Target, the RNA-binding protein KhpA from unclassified Elusimicrobiota (possibly one domain of it): MKELVEYIVKSLVDNSKEVNISIDDSEIGKVIKIKVDDSDKGRIIGKQGKIIKAIRQVVAAAATKKNEKYRVEVLE

Starting antibody Fv, heavy and light chains: VH: EVQLVQSGGDLVQPGGSLRLSCAVSGFTFSHYWMTWVRQAPGRGLEWVSLIYDDGDTKYADSVKGRFTISRDNSKNTLYLQMNSLRVEDTAVYYCARINLDGRSGLSSDYWGQGTLVTVSS VL: DIQMTQSPSALSASVGDRVTITCQASQDIDEDLNWYQQKPGKAPKLLIYDADRLHTGVPSRFSGGGSGTDFTFTISSLQPEDIATYYCHQSYDDRSTFGQGTKVELK

Folding the sequences together gives this model.
Amino acid sequence: MKELVEYIVKSLVDNSKEVNISIDDSEIGKVIKIKVDDSDKGRIIGKQGKIIKAIRQVVAAAATKKNEKYRVEVLE
Amino acid sequence: EVQLVQSGGDLVQPGGSLRLSCAVSGFTFSHYWMTWVRQAPGRGLEWVSLIYDDGDTKYADSVKGRFTISRDNSKNTLYLQMNSLRVEDTAVYYCARINLDGRSGLSSDYWGQGTLVTVSS
Amino acid sequence: DIQMTQSPSALSASVGDRVTITCQASQDIDEDLNWYQQKPGKAPKLLIYDADRLHTGVPSRFSGGGSGTDFTFTISSLQPEDIATYYCHQSYDDRSTFGQGTKVELK
């Protein structure tokens, strides 16, 4: 999961060296935390939230294969 | 420290024009999306407009064609040009920074102090 | 546009009371709902984003929840400084919209 999200995010940003993906466990499930350079945050969210929603859909499809539930967030 | 400092509010006649300014500091302005939100006296909050970091814009139907949001990244300043003003445009106008953190972004995490626009004969 | 309906429009409560405000969206907005506090003569202040996330520096007595169309905002123990108007806000769409507000007063 981490490598999948990292691959997608690195293809979307200008500053791929600043990309860091971490996965934390929480009481509601696993949380994928996307850290990018501040100049790239809008690239990950996308206009009308379309990019982050698409990333979330890809993650959900992959999580069904593993029978897992993930949240996806952009870190400060 | 993030600061948004507004100016340009005034009393104008119906059909008049006014330009609001929002000068920002404490963050890299060119990286962030910005919004205008207004509040008529004694009323709730109403979203007015959004500008992306690339300069693309969105408007509420009530102001589309009359208001223009813009930004000057070299001056760290957001603008709202208001034309063909109507009495119902009377409000306190707030600029705000759009939060790009979390699940979807698009919350407004830092706000200017507000400026009053009064449209009256 | 997506309509946001808050309930109640006003309430009175005593210091220490649990206060709950609800917000209903006219369509499914996932968890893309935010809560703001506005004190008289002041700009709104972000309290909660993404339905249940506290913004930096917000006291833990504030909480939010829900997904889809039905959302709640809770103050677990009302303090005098919490007297304000509270607004929900959908950020599912770039053409975002606010609820009409809930005025919280001391009893």

The site spans helical residues (Asp38 to Gly42, Ile45, Ile52, Lys53, Arg56), a loop (Gly46 to Gly49), and a strand with its tail (Arg71 to Glu76). Numbering is sequential along each chain. Antibody residues are marked heavy or light; all others are the target's. Structures and outcomes alike are computed: a model scores each predicted interface, and nothing is measured in the lab.

## Trial 1

Q: What do heavy D56S and D101F do together?

A: The design ranks better and becomes the best design so far. In CDR-H2, heavy Ser56 hydrogen-bonds to Lys47, replacing a salt bridge. In CDR-H3, heavy Phe101 gives up a salt bridge with Lys41 but rests against Glu76 without the former charge repulsion, which may help. Heavy His31 and Tyr32 gain hydrogen bonds to Asp38. Neither substitution can be credited alone.

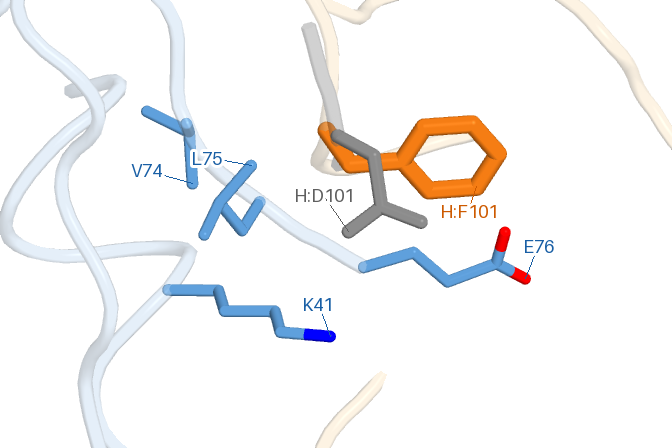
Heavy D101F near Lys41 and Glu76, with the old side chain gray, the new one orange and target residues blue. Each close-up shows one of several predicted models, with close polar atoms joined by dashes; the text goes by what most predictions agree on, which may be fewer bonds.

## Trial 2

Q: How do heavy F101R and L106K fare?

A: They rank about the same and are not kept. Heavy Arg101 lies against Glu76 without forming a salt bridge. Heavy Lys106 abandons the leucine's hydrophobic contact with Ile45 and only grazes Gln48 and Gly49. New light-chain hydrogen bonds to Gln48 may offset those lost at Asp38.

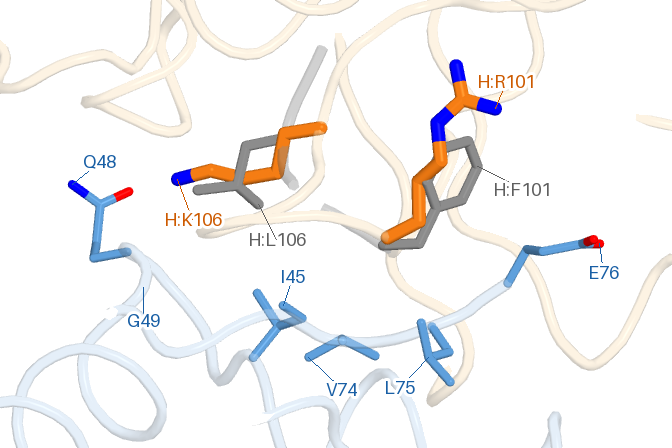
Heavy F101R and L106K with Ile45, Gln48, Gly49 and Glu76.

## Trial 3

Q: What follows from heavy L100I?

A: The result is inferior by the score. Heavy Leu100 touches Lys41 and Gly42, whereas isoleucine reaches only Lys41, and the Asp38 hydrogen bonds disappear. Branching nearer the backbone may fit this helix surface poorly.

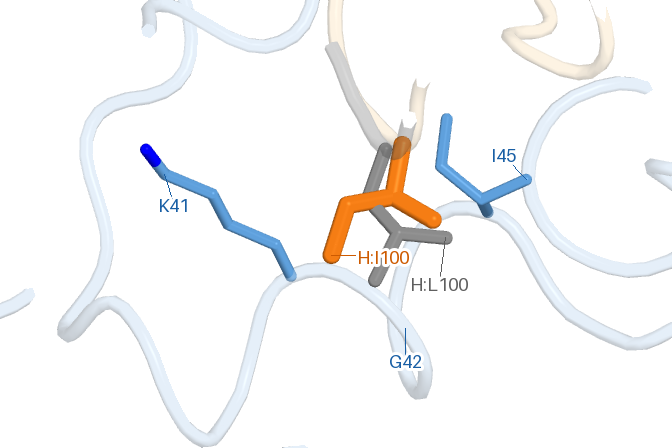
Heavy L100I beside Lys41, Gly42 and Ile45.

## Trial 4

Q: What about heavy H31K, in CDR-H1?

A: It ranks worse. Heavy His31 hydrogen-bonds to Asp38 and sits against it and Ser39. The lysine touches only Ser39, so its positive charge yields no salt bridge with the nearby acid.

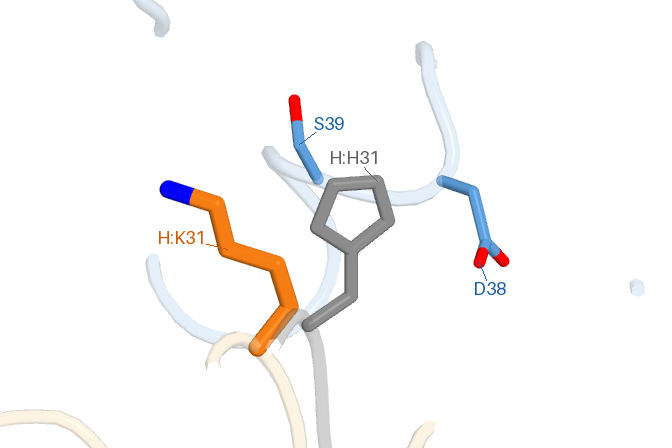
Heavy H31K beside Asp38 and Ser39.

## Trial 5

Q: How do heavy Y52H, F101L and S104N combine?

A: Together they rank worse. Heavy His52 still meets Lys47, heavy Leu101 adds Lys41 to its Glu76 contact, and heavy Asn104 remains at the fringe. These contacts do not explain the decline.

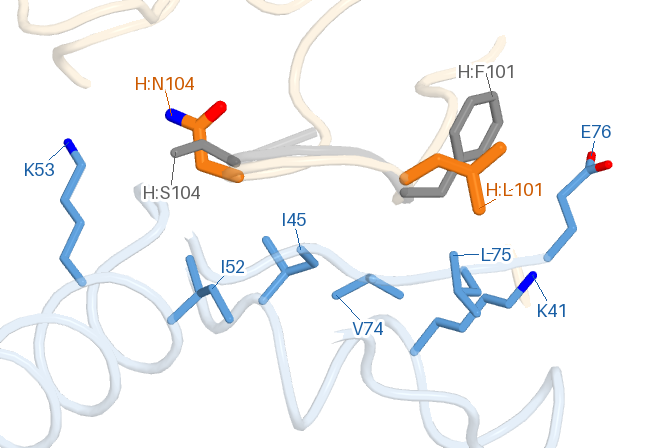
Heavy F101L and S104N with Lys41, Ile52, Lys53 and Glu76.

## Trial 6

Q: What happens with heavy H31Y, W33H and S104T?

A: This variant is inferior by the score. Heavy Tyr31 stays against Asp38 and Ser39 but lacks the hydrogen bond, and heavy Thr104 makes only glancing contact. Heavy Trp33 covers Gly42, Ile45 and Gly46, while the smaller histidine holds no stable contact, a plausible but unisolated cause.

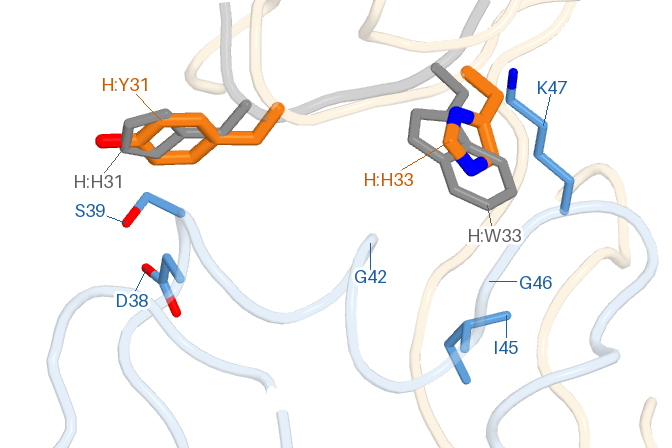
Heavy H31Y and W33H with Asp38, Ser39, Gly42, Ile45 and Gly46.

## Trial 7

Q: Where does heavy F101P rank?

A: Far worse. Proline still touches Glu76, but the Asp38 hydrogen bonds and heavy Leu100's contact with Gly42 vanish. Its ring restricts the backbone and may distort CDR-H3.

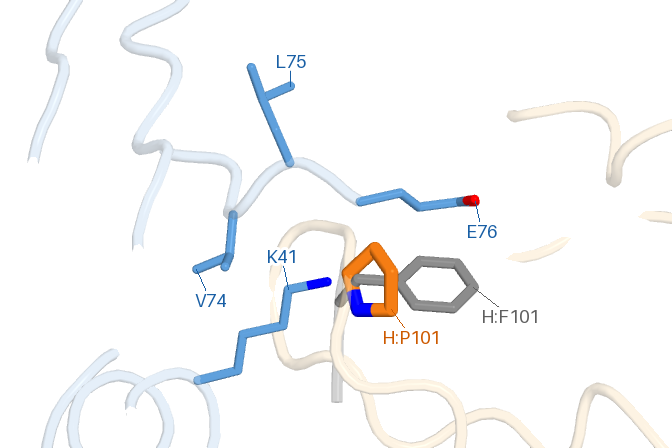
Heavy F101P near Lys41, Val74 and Glu76.

## Trial 8

Q: What comes of heavy F101R with R103L?

A: The pair ranks worse, despite new light-chain salt bridges to Arg56 and Arg71. Heavy Arg101 retains the Glu76 contact. Heavy Leu103 keeps the backbone hydrogen bond to Arg56, but lies against Arg71 and Glu73 instead of along Arg56.

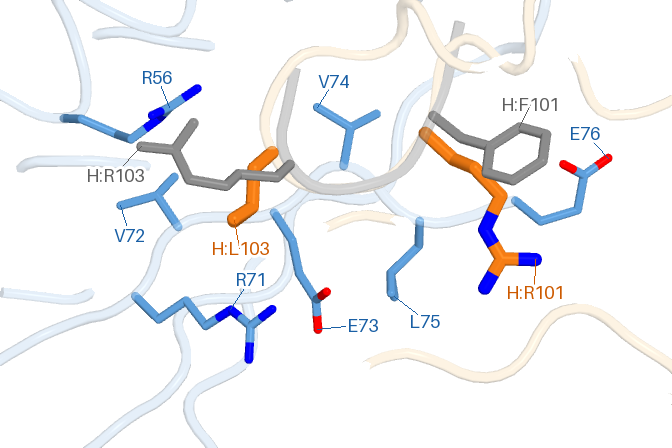
Heavy R103L and F101R with Arg56, Arg71, Glu73 and Glu76.

## Trial 9

Q: And heavy R103L with light S96T?

A: This is also inferior by the score. Light position 96 has no lasting target contact as either residue. Heavy Leu103 again shifts from Arg56 to Arg71, so the lost packing may outweigh any relief from separating two positive charges.

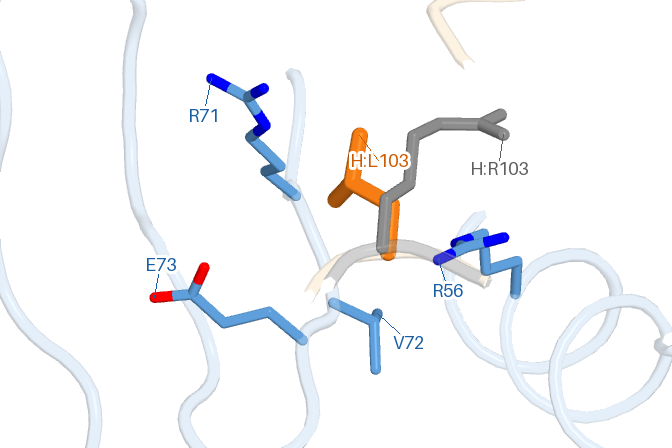
Heavy R103L between Arg56 and Arg71.

## Trial 10

Q: How do heavy H31L, heavy G102F and light Y92W perform?

A: The design ranks far worse. Heavy Leu31 cannot hydrogen-bond to Asp38 through its side chain. Heavy Phe102 preserves the backbone bond to Val74, and light Trp92 preserves the Lys53 contacts. Heavy Trp33 and Leu100 both leave Gly42, suggesting a shifted fit, though the blame cannot be divided.

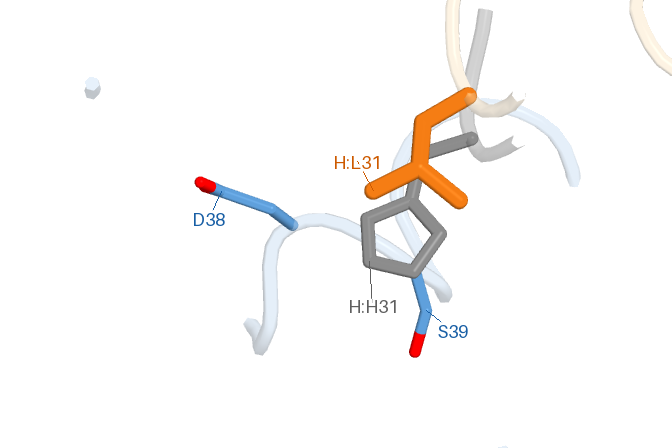
Heavy H31L beside Asp38 and Ser39.

## Trial 11

Q: What is the effect of heavy S56D, F101W and S104T?

A: The combination is superior by the score, and all three carry forward. Heavy Asp56 restores the Lys47 salt bridge. Heavy Trp101 spreads its larger ring over Val74 as well as Glu76, and heavy Thr104 brushes the area around Ile52 and Arg56. Charge pairing and broader packing may both contribute.

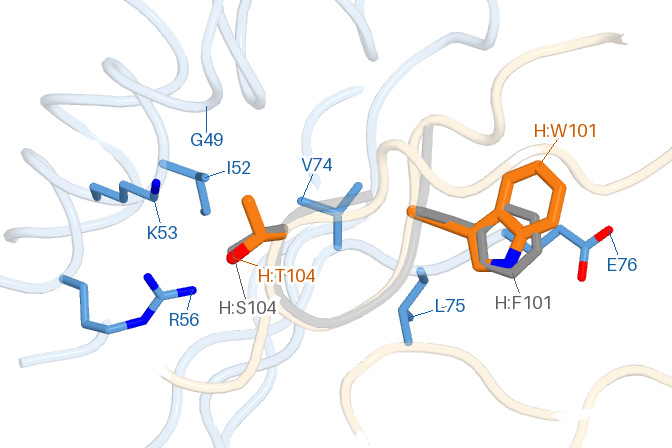
Heavy F101W and S104T with Ile52, Arg56, Val74 and Glu76.

## Trial 12

Q: What does heavy G102N do?

A: It ranks far worse than the new best design so far. The backbone hydrogen bond to Val74 survives, while the Asp38 bonds go. Glycine may allow a close approach or backbone shape that a side chain hinders.

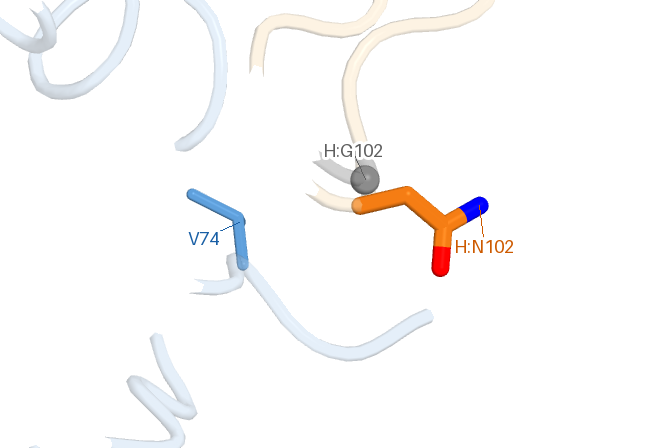
Heavy G102N beside Val74.

## Trial 13

Q: How does heavy G102D fare with light R53K?

A: Far worse by the score. Heavy Asp102 loses the backbone bond to Val74, and heavy Trp101 slips off that residue too. Light Lys53 keeps the Glu73 salt bridge but loses packing there and nears the positive Arg71. Trial 12 suggests that losing glycine could account for much of this.

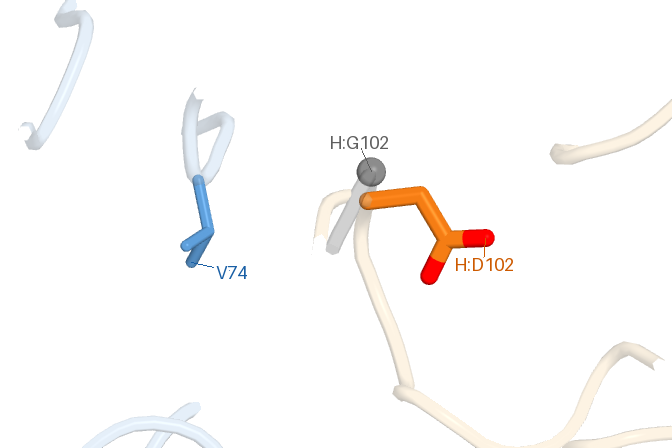
Heavy G102D beside Val74.

## Trial 14

Q: What does heavy R103L do alone?

A: It ranks worse. The backbone bond to Arg56 persists, but the side chain again trades Arg56 for Arg71, and the Asp38 hydrogen bonds are lost. This substitution is therefore unfavorable by itself.

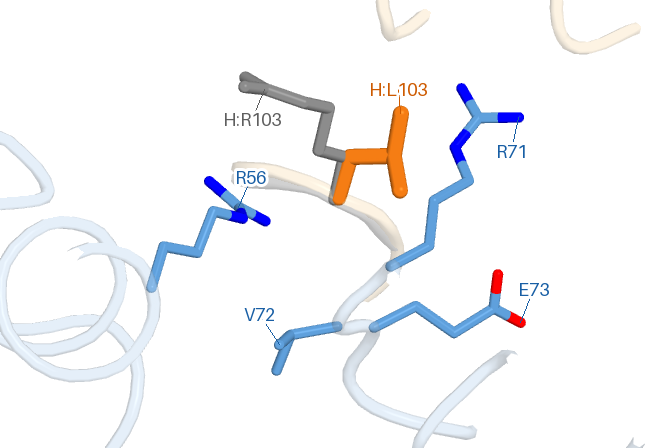
Heavy R103L with Arg56, Arg71 and Glu73.

## Trial 15

Q: What results from heavy Y32R and W33H?

A: The design is inferior by the score. Heavy Arg32 drops the tyrosine's hydrogen bond to Asp38 and finds no stable partner. Heavy His33 merely skims Gly42, where tryptophan covers Gly42 and Gly46. Glycines expose their backbone, which probably suits a broad, flat ring.

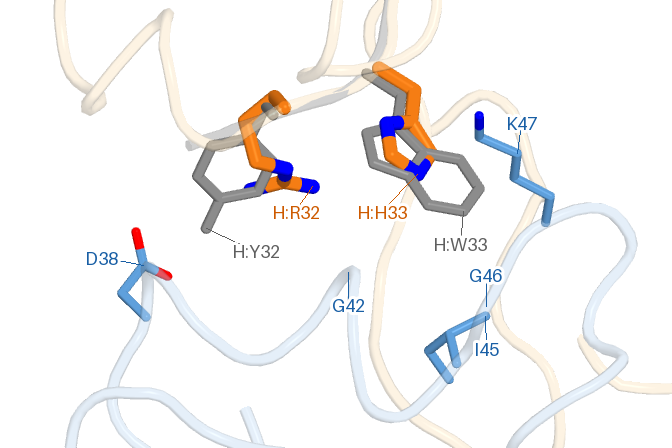
Heavy W33H and Y32R with Asp38, Gly42 and Gly46.

## Trial 16

Q: What about reversing a charge with heavy R103E?

A: It ranks worse. Heavy Glu103 keeps the backbone bond to Arg56 and gains a salt bridge with Arg71, yet, like leucine, stops packing along Arg56. Heavy Trp101 also leaves Val74. Arginine's shape seems to matter more here than matching charges.

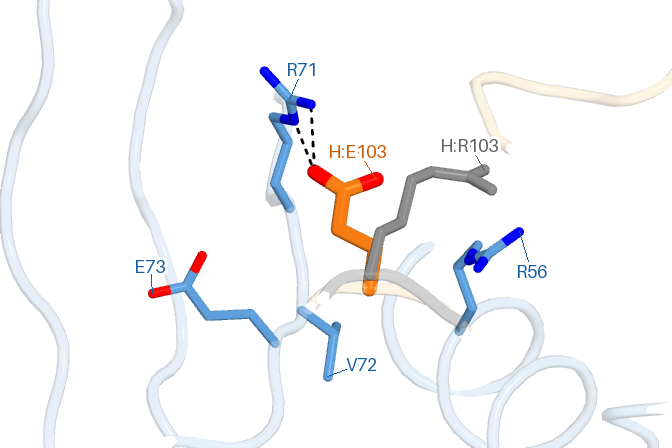
Heavy R103E between Arg56 and Arg71.

## Trial 17

Q: What follows from light D32Q, in CDR-L1?

A: The design ranks better, and the substitution is kept. Light Asp32's salt bridge with Lys53 becomes a hydrogen bond from the longer, neutral glutamine. Heavy Thr104 gains a hydrogen bond to Arg56, while light Tyr92 stops packing against Lys53 and light Asp94 loses its bond to Gln48. A small resettling may be responsible, but the contacts give no clear reason.

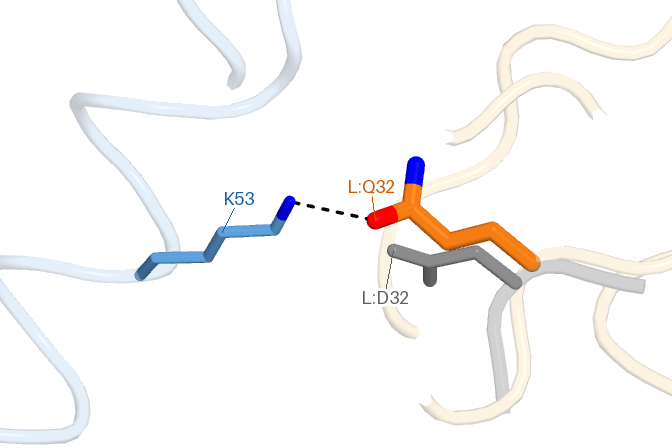
Light D32Q beside Lys53.

## Trial 18

Q: How does heavy L100V compare?

A: It ranks far worse. Valine still touches Lys41 and Gly42, but heavy Trp33 leaves Lys47, heavy Leu106 leaves Ile45, and heavy Thr104 loses its Arg56 bond. Like isoleucine, valine branches near the backbone, which may unsettle the loop.

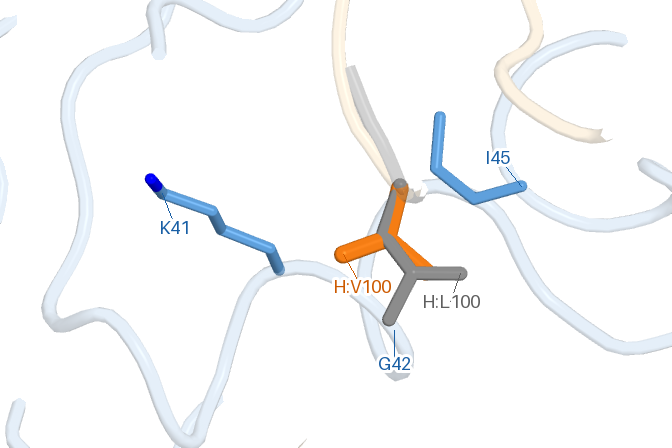
Heavy L100V beside Lys41, Gly42 and Ile45.

## What the target wants

The best design overall comes from trial 17 and carries heavy D101W, heavy S104T and light D32Q. It ranks far better than the start, with a confidently predicted interface.

Its sequence: VH: EVQLVQSGGDLVQPGGSLRLSCAVSGFTFSHYWMTWVRQAPGRGLEWVSLIYDDGDTKYADSVKGRFTISRDNSKNTLYLQMNSLRVEDTAVYYCARINLWGRTGLSSDYWGQGTLVTVSS VL: DIQMTQSPSALSASVGDRVTITCQASQDIDEQLNWYQQKPGKAPKLLIYDADRLHTGVPSRFSGGGSGTDFTFTISSLQPEDIATYYCHQSYDDRSTFGQGTKVELK

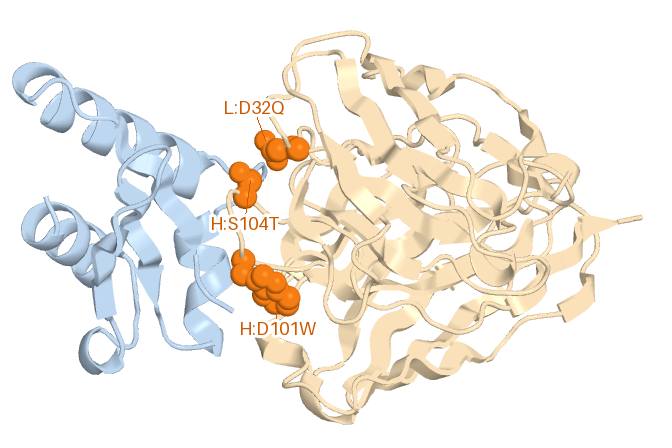
The final complex, with the target pale blue, the binder pale orange and side chains that differ from the start as orange spheres.

The predictions favor a closely fitted CDR-H3: leucine at heavy 100 against Lys41 and Gly42, a large aromatic at heavy 101 over Val74 and Glu76, glycine at heavy 102 bonding to Val74's backbone, and arginine at heavy 103 by Arg56. Heavy Thr104 and Leu106 add contacts with Arg56 and Ile45, though neither is tested alone.

Around that loop, they favor heavy His31 and Tyr32 hydrogen-bonding to Asp38, heavy Trp33 covering Gly42 and Gly46, and heavy Tyr52, Asp54 and Asp56 surrounding Lys47. Light Gln32 offers Lys53 a neutral polar partner, light Arg53 pairs with Glu73, and light Asp93 and Asp94 meet Gln48.

They disfavor isoleucine or valine at heavy 100, proline at heavy 101, a side chain at heavy 102, leucine or glutamate at heavy 103, and probably a smaller ring at heavy 33. Opposite charges alone are a poor guide: heavy H31K and R103E both rank worse, while light D32Q gives up a salt bridge and ranks better.